# Minibinder design against a polymerase beta nucleotidyltransferase domain

The target is a polymerase beta nucleotidyltransferase domain-containing protein from Candidatus Woesearchaeota.

Target sequence: MKHRYEVLDVFFNEPLEEHYFREIVRKTGISPNYVAKNLKSLESEELIYKEGKKGGLVLYSANRENLEFIRMKKAKNISLLINSGLVEAIAKALSPKAILLFGSYATGTDTEKSDIDIAVIVHHELEKKIEISKFERLLGRKISIEQISRFPSLSKEMKNGIVNGILLYGYLEAF

Starting binder: SQEAMERIFLKKLAKLQKLMKAGDPKAKKIFYKLMRQVGRAWRKGKVSEEFYEEFRAQAQADFAEYQASQ

Modelled complex:
């Protein structure tokens, strides 16, 4: 359906919020008729909920438990991150062995409150500062960059989080 | 009160868990409805954030097990 992903983006960007119909029209710039058709379709697919009225206005919210919603959001997150130039900036500054996306942004379960978690596998940890504010503005999220020189010494939880993440650059030698 | 609301949600979760263990095909729709309801209650301050996160984590684990068995 035309404009499907532009309408979905409202819910991907703010999955914890309830959204008014006119808010969605304003945020997408799409005609009310196309927005209405897409919202009906997305609700029938169980990707969103049509909530009750608040002050006479219909509200919509994300179905954050729906696996297709999560998978599409994951795909969108990866695309946004790759197109941002962040990976190239980190590679240039730190000369890493590998760069991985992990945490909720990597799995598509993130909210508007979530950071973007980046693991940077390095030969030696450096006190170099990367100008990340540009990328934080572009992606609309805080970015947490962690340099790791000794992957095997990490906690089991951290190791599992990173190996189940997404390799964006280089090669992770986990064993 | 938050405690009364939280007890109501725990009762609903217990009923959903029985449906999921039984393989009931309605469990998916009920799971989505329940998760919508607890999320809305949390946004309105009717349940604590700690309760919401623990409830959601438990229900997600139960649903994943249910889906794997379908």
């Amino acid at each position: 359906m035309k404009h499907r992903y532009e309408v979905l983006d409202v819910f991907f960007n703010e999955p914890l919020e309830e959204h008014y119909f006119r808010e969605i029209v304003r945020k997408t710039g799409i005609s009310p008729n196309y927005v209405a058709k897409n919202l009906k379709s997305l609700e029938s697919e169980e990707l969103i909920y049509k909530e009750g009225k608040k002050g006479g206005l219909v509200l919509y919210s994300a179905n954050r438990e729906n696996l297709e919603f999560i998978r599409m959001k994951k795909a969108k997150n990866i695309s946004l991150l790759i197109n941002s130039g962040l990976v190239e900036a980190i590679a240039k500054a730190l000369s890493p062995k590998a760069i991985l996306l992990f945490g909720s942004y990597a799995t598509g379960t993130d909210t508007e409150k979530s950071d973007i978690d980046i693991a940077v596998i390095v030969h030696h940890e450096l006190e170099k500062k990367i100008e990340i504010s540009k990328f934080e503005r572009l992606l609309g999220r805080k970015i947490s960059i962690e340099q790791i020189s000794r992957f095997p010494s990490l906690s089991k939880e951290m190791k599992n989080g990173i190996v189940n993440g997404i390799l964006l650059y280089g090669y992770l030698e986990a064993f | 009160s938050q405690e009364a609301m939280e007890r109501i949600f725990l009762k609903k979760l217990a009923k959903l868990q029985k449906l999921m263990k039984a393989g009931d095909p309605k469990a998916k729709k009920i799971f989505y409805k329940l998760m919508r309801q607890v999320g809305r209650a949390w946004r309105k301050g009717k349940v604590s954030e700690e309760f919401y996160e623990e409830f959601r984590a438990q229900a997600q684990a139960d649903f994943a097990e249910y889906q794997a068995s379908q």

All structures and outcomes here are computed predictions, untested by experiment.

## Helix 2 and the Tyr49 patch

Trial 1. Judged against the starting design, K28F+Y32W+R43Q is predicted to confer much weaker binding. The binder's Tyr32 normally rests against target Glu46, Tyr49, Asn63, Glu65 and Asn66 and hydrogen-bonds to the Tyr49 backbone. Binder Arg43 pairs with target Glu18, while Lys28 only grazes Glu46. The variant has no reliable pose, and either the bulkier ring or the lost charges could be responsible.

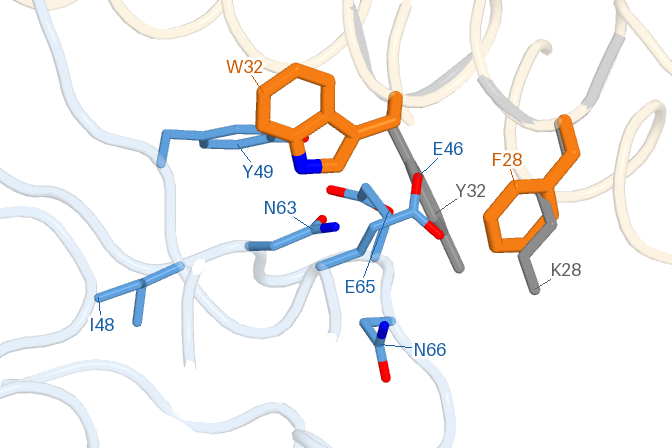
Y32W and K28F on the earlier pose, near target Glu46, Tyr49 and Glu65, with old side chains gray, new ones orange and target residues blue. Dashes in these pictures mark polar contacts in a single prediction; some don't hold up in repeat predictions, and the text doesn't count them.

Trial 2. With Y32Q+R43K+F63Y, predicted binding drops sharply. The model cannot place this binder with confidence either. Lysine keeps the charge at position 43, and binder Phe63 has no lasting target contact to lose. That makes removal of the Tyr32 ring a plausible cause, though it is not isolated.

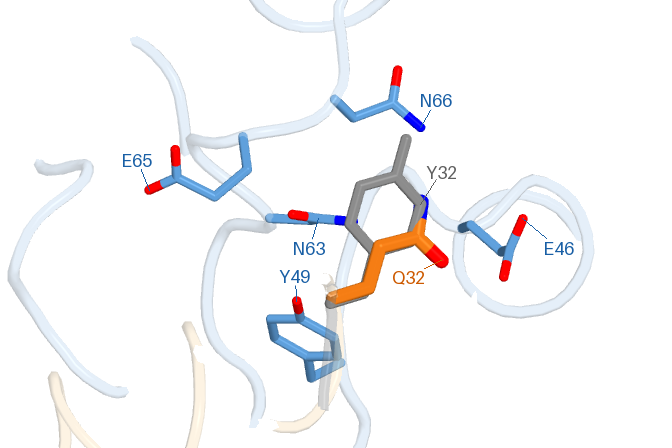
Y32Q on the earlier pose, among target Glu46, Tyr49, Asn63, Glu65 and Asn66.

Trial 3. Swap in S1D+Q58E+Q60R and the design ends up a weaker binder in the model. On helix 3, Arg60 replaces a hydrogen bond to target Glu65 with packing and a salt bridge, and binder Lys28 gains a salt bridge to target Glu46. Positions 1 and 58 stay clear of the target. These apparently helpful contacts do not explain the decline.

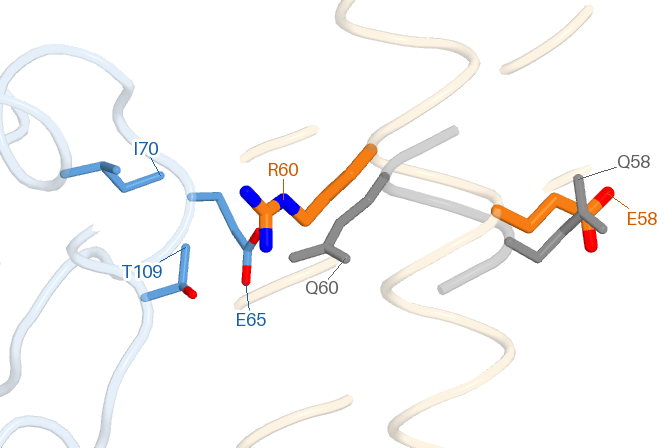
Q60R and Q58E, with target Glu65, Ile70 and Thr109.

Trial 4. For Y32S, the prediction is strongly unfavorable. No dependable pose remains once this single mutation removes the ring. Serine has a hydroxyl but cannot span the same patch, which suggests that the starting arrangement relies on Tyr32's broad contact.

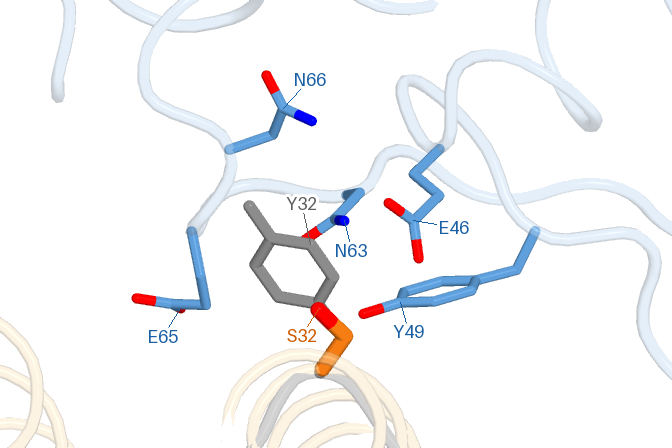
Y32S on the earlier pose, facing target Glu46, Tyr49 and Asn63.

## Helix 3 away from the target

Trial 5. In the models, F55L appears to boost binding. Neither phenylalanine nor leucine at this binder position touches the target consistently, so contacts do not account for the gain. An effect on how the binder's own helices pack is one possibility. F55L is carried forward as the running best.

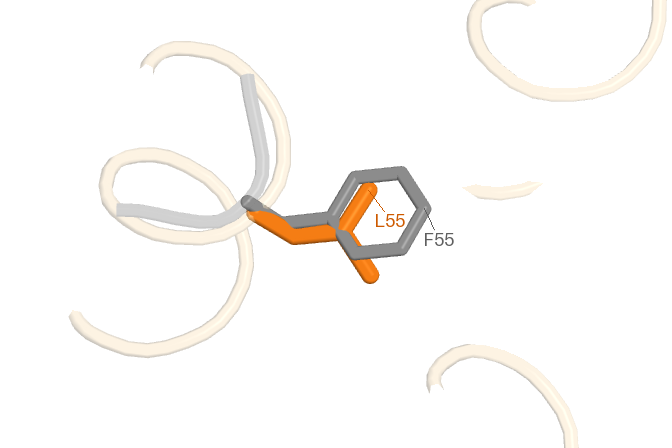
F55L, with no target residue near enough to be drawn.

## The Leu16 loop and the Arg64–Glu65 pair

Trial 6. Applied to this binder, G39D+W42Y+R43L is predicted to be detrimental to binding. Gly39 has no steady contact, whereas Asp39 lies against target Leu16 and forms a salt bridge with Arg64, but also comes close to the like-charged Glu65. Tyr42 keeps tryptophan's contact with target Leu16 and adds Lys113, and Leu43 exchanges arginine's pairing with Glu18 for packing on Leu16 and Glu17. The binder shifts, costing its Tyr32 the hydrogen bond to Tyr49 and contact with Glu46 and Asn66.

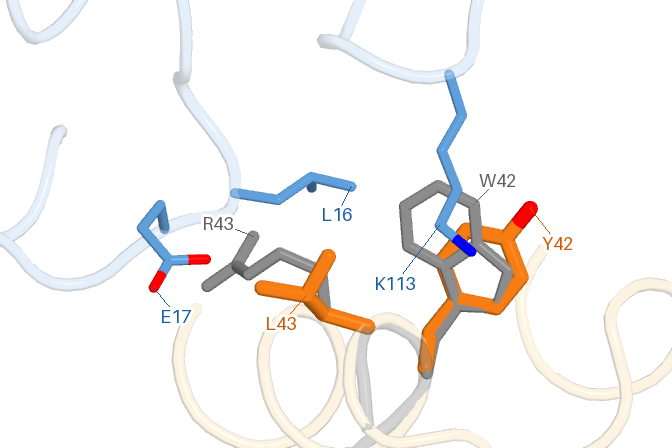
R43L and W42Y near target Leu16, Glu17 and Lys113, with the old binder overlaid on the new pose.

Trial 7. Judged against the running best, V38I+W42Y+R43L confers essentially no change in predicted binding. Binder position 38 stays off the target. Tyr42 again meets Leu16 and Lys113, and Leu43 now nestles among target Leu16, Glu17, Glu112 and Lys113. Binder Arg40 adds a salt bridge to Glu17, and Lys28 one to Glu46. The pose shifts and Tyr32 loses the same contacts as in trial 6, so gains at one end of helix 2 may offset losses at the other. The variant is not kept.

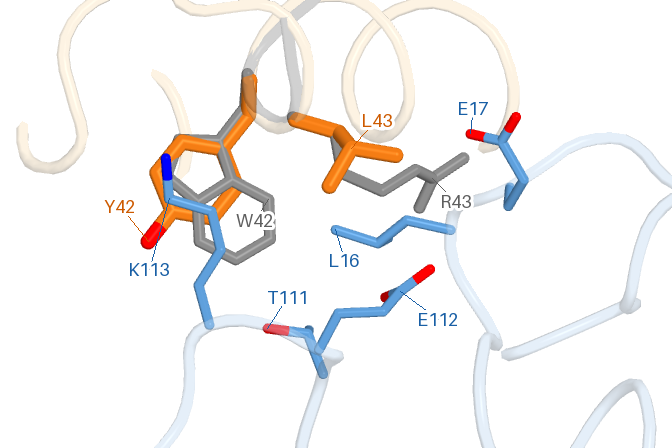
R43L and W42Y near target Leu16, Glu17, Glu112 and Lys113, with the old binder overlaid on the new pose.

Trial 8. With G39D alone, predicted binding goes down steeply. Where glycine has no side chain, aspartate forms a salt bridge with target Arg64 while sitting near Glu65. Binder Arg40 stops packing on Glu51, and Arg43 trades packing on Glu18 for Leu16. Repulsion and the cost of confining a charge probably outweigh the new salt bridge.

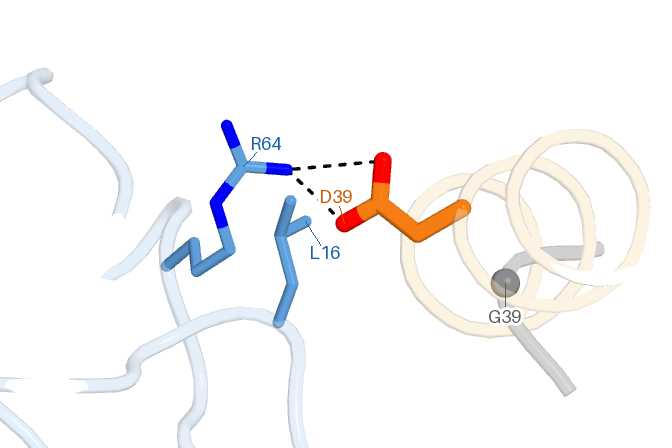
G39D beside target Leu16 and Arg64.

Trial 9. Swap in W42F+R56E+Q60E and the modelled binder ends up far weaker. Its position on the target becomes uncertain. Binder Arg56 and Gln60 normally engage target Glu65 through a salt bridge and a hydrogen bond, so two glutamates here would be expected to repel it. The smaller ring at position 42, opposite Leu16, may also contribute.

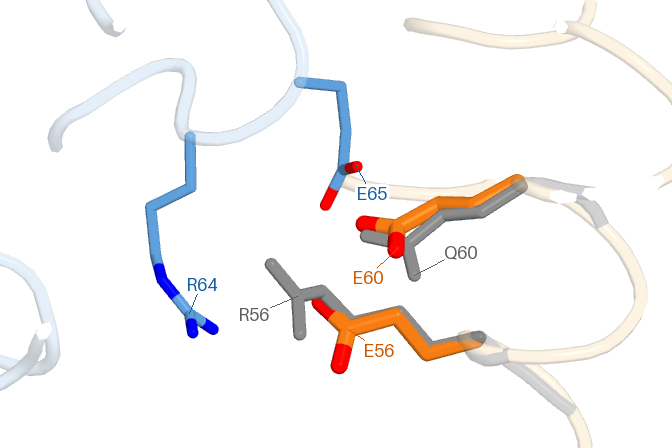
R56E and Q60E on the earlier pose, opposite target Arg64 and Glu65.

Trial 10. Y32L+R40K+R43H is predicted to be highly unfavorable. No convincing pose emerges. Leucine cannot reproduce the Tyr32 hydrogen bond to target Tyr49, lysine offers fewer hydrogen-bonding groups than Arg40 does to Glu18 and Glu51, and the mostly neutral histidine is a poor substitute for Arg43 against Glu18. Their separate effects are unknown.

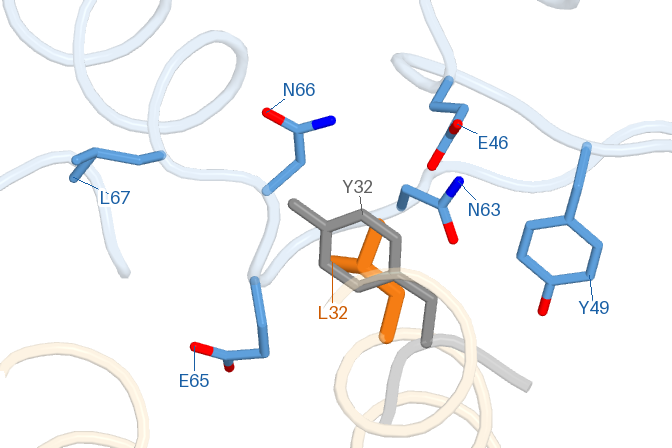
Y32L with target Glu46, Tyr49, Asn63, Glu65, Asn66 and Leu67.

Trial 11. The modelling indicates that R56V severely compromises binding. Valine removes both the binder's salt bridge to target Glu65 and an awkward approach to the positive Arg64, and the complex no longer has a trustworthy pose. The attraction seems to matter more than the repulsion, although valine is also less comfortable in a helix.

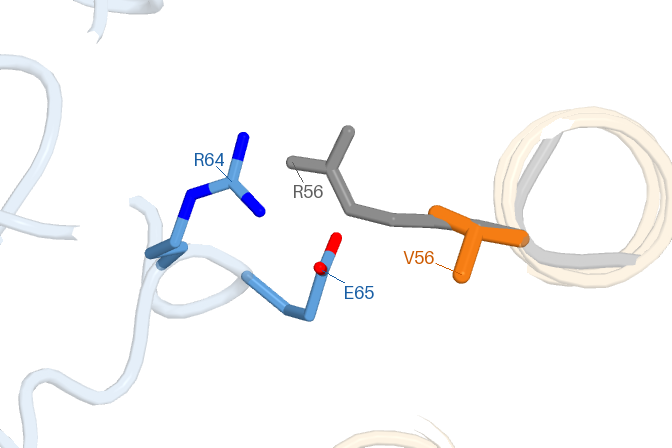
R56V on the earlier pose, opposite target Arg64 and Glu65.

Trial 12. Applied to this binder, W42Y alone is predicted to be very detrimental. Tyrosine retains the contact with target Leu16 and adds Lys113, while binder Tyr32 loses Asn66 and Arg40 loses its packing on Glu51. These modest changes hardly explain so large a fall. Trial 7 tolerates the same tyrosine, so its effect evidently depends on the accompanying mutations.

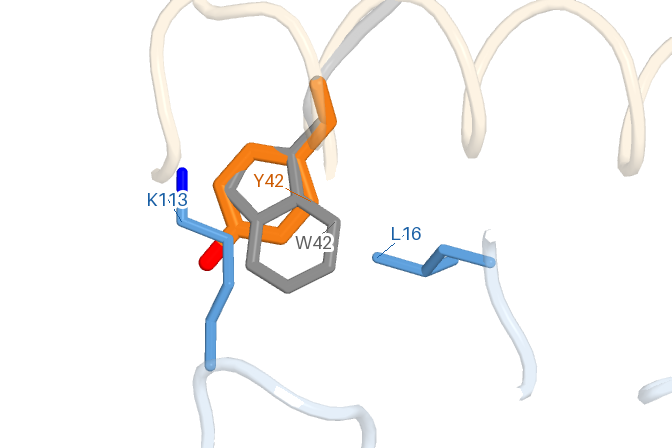
W42Y beside target Leu16 and Lys113, with the old binder overlaid on the new pose.

## Both ends of helix 2 and the neighboring helix 3

Trial 13. Judged against the running best, Y32G+W42Y+R43L confers improved predicted binding. Gly32 gives up tyrosine's broad contact and only brushes target Tyr49. In a shifted pose, Tyr42 lies against Leu16 and Lys113, and Leu43 leaves Glu18 for Leu16, Glu17, Glu112 and Lys113, presumably using the nonpolar stems of the charged side chains. Binder Lys28 gains a salt bridge to Glu46, and Arg40 packs on Glu18 in place of Glu51.

Tyr32 already loses contacts when the pose shifts in trials 6 and 7, so removing it may let the helix settle into that arrangement. No variant isolates Y32G, however, and the gain belongs to the combination. All three mutations join F55L in the running best.

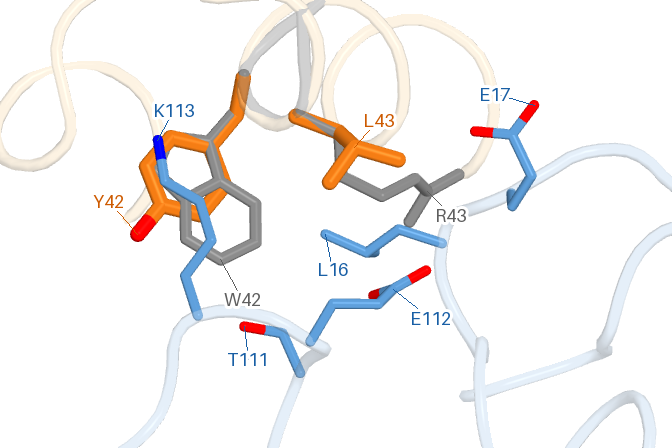
R43L and W42Y near target Leu16, Glu17, Thr111, Glu112 and Lys113, with the old binder overlaid on the new pose.

Trial 14. With R56F, predicted binding falls a long way. Phenylalanine packs against target Arg64 and Glu65, but arginine's salt bridge to Glu65 disappears, as does the hydrogen bond from binder Gln60. Together with R56V, this suggests that nonpolar contact cannot replace the positive charge here.

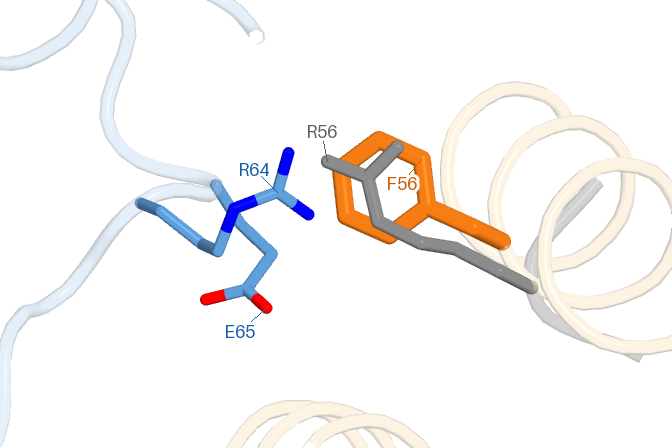
R56F against target Arg64 and Glu65.

Trial 15. Swap in K28M and the design is expected to be a much weaker binder. Methionine is similar in length to lysine but cannot form its salt bridge with target Glu46, and the model finds no secure placement. With the Tyr32 ring gone, that charge pair may be what holds this end of helix 2.

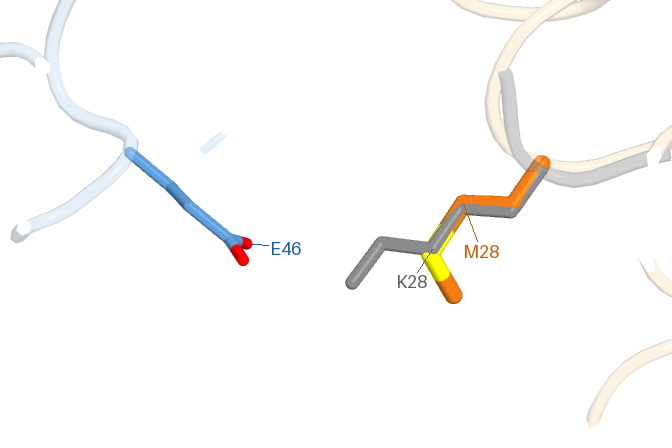
K28M beside target Glu46.

Trial 16. The prediction for Y42E is markedly unfavorable. The binder loses the ring that covers target Leu16 and Lys113, and its pose becomes unreliable. Although glutamate could in principle pair with Lys113, it is probably a poor neighbor for the hydrophobic Leu16.

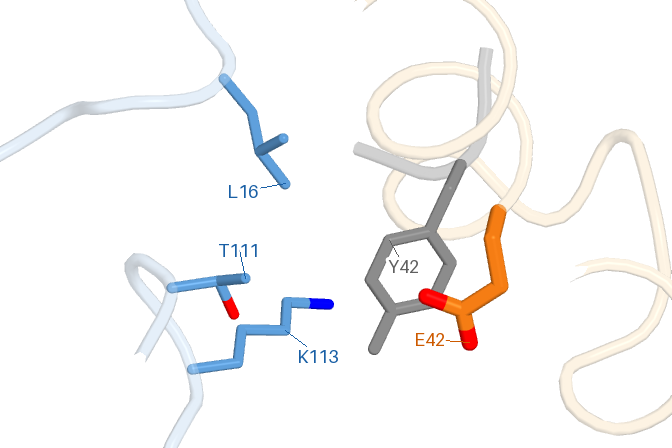
Y42E with target Leu16, Thr111 and Lys113.

Trial 17. In the models, A4K+G39A+Y42A appears to compromise binding badly. Again there is no well-defined pose. Binder Ala4, on helix 1, has no stable target contact, but Ala39 adds a methyl where glycine just touches target Leu16, and Ala42 removes the ring against Leu16 and Lys113. Lost packing would fit trial 16, though crowding at position 39 cannot be excluded.

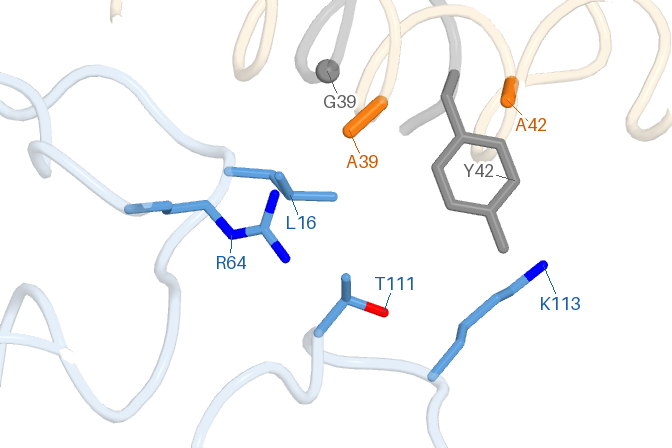
Y42A and G39A with target Leu16, Arg64, Thr111 and Lys113.

## What the target wants from a binder

The best design overall comes from trial 13 and carries Y32G+W42Y+R43L+F55L. It has a confidently modelled interface and is predicted to bind far better than the start.

Final binder: SQEAMERIFLKKLAKLQKLMKAGDPKAKKIFGKLMRQVGRAYLKGKVSEEFYEELRAQAQADFAEYQASQ

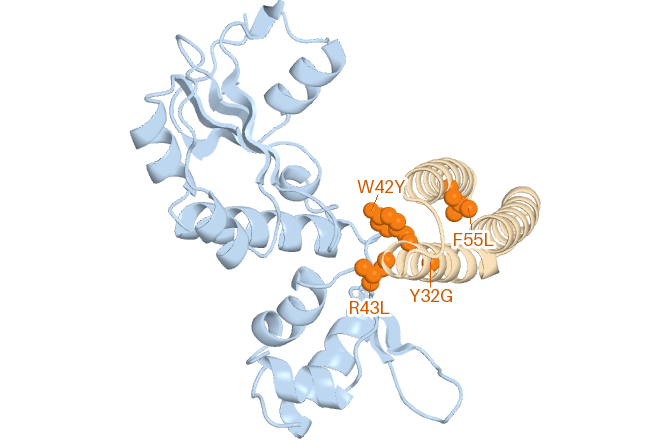
The final complex, with the target pale blue, the binder pale orange and side chains that differ from the start as orange spheres.

The predictions favor positive side chains facing the target's glutamates: binder Lys28 at Glu46, Arg36 at Glu51, Arg40 at Glu18 and Glu51, and Arg56 at Glu65. Single mutations support this at positions 28 and 56, while the case for 36 and 40 rests mainly on contacts. Binder Phe31 and Met35 pack on target Glu65, Gln60 hydrogen-bonds to it, and Tyr52 hydrogen-bonds to Arg64. Away from the target, leucine is preferred to phenylalanine at 55.

Against target Leu16 and Lys113, the models favor an aromatic ring at binder position 42 with a hydrophobic neighbor at 43. Tyr42 and Leu43 are best treated as a set with Gly32, since Tyr42 alone fares badly, as does shrinking Tyr32 to serine in the starting design.

The predictions argue against uncharged replacements at 28 or 56, acidic residues near target Glu65 or Leu16, and any loss of the ring at 42. Position 39 is safest left as glycine. An added salt bridge is not enough to justify a mutation, as the variants carrying Asp39 and Arg60 both make one and are still predicted to bind less well.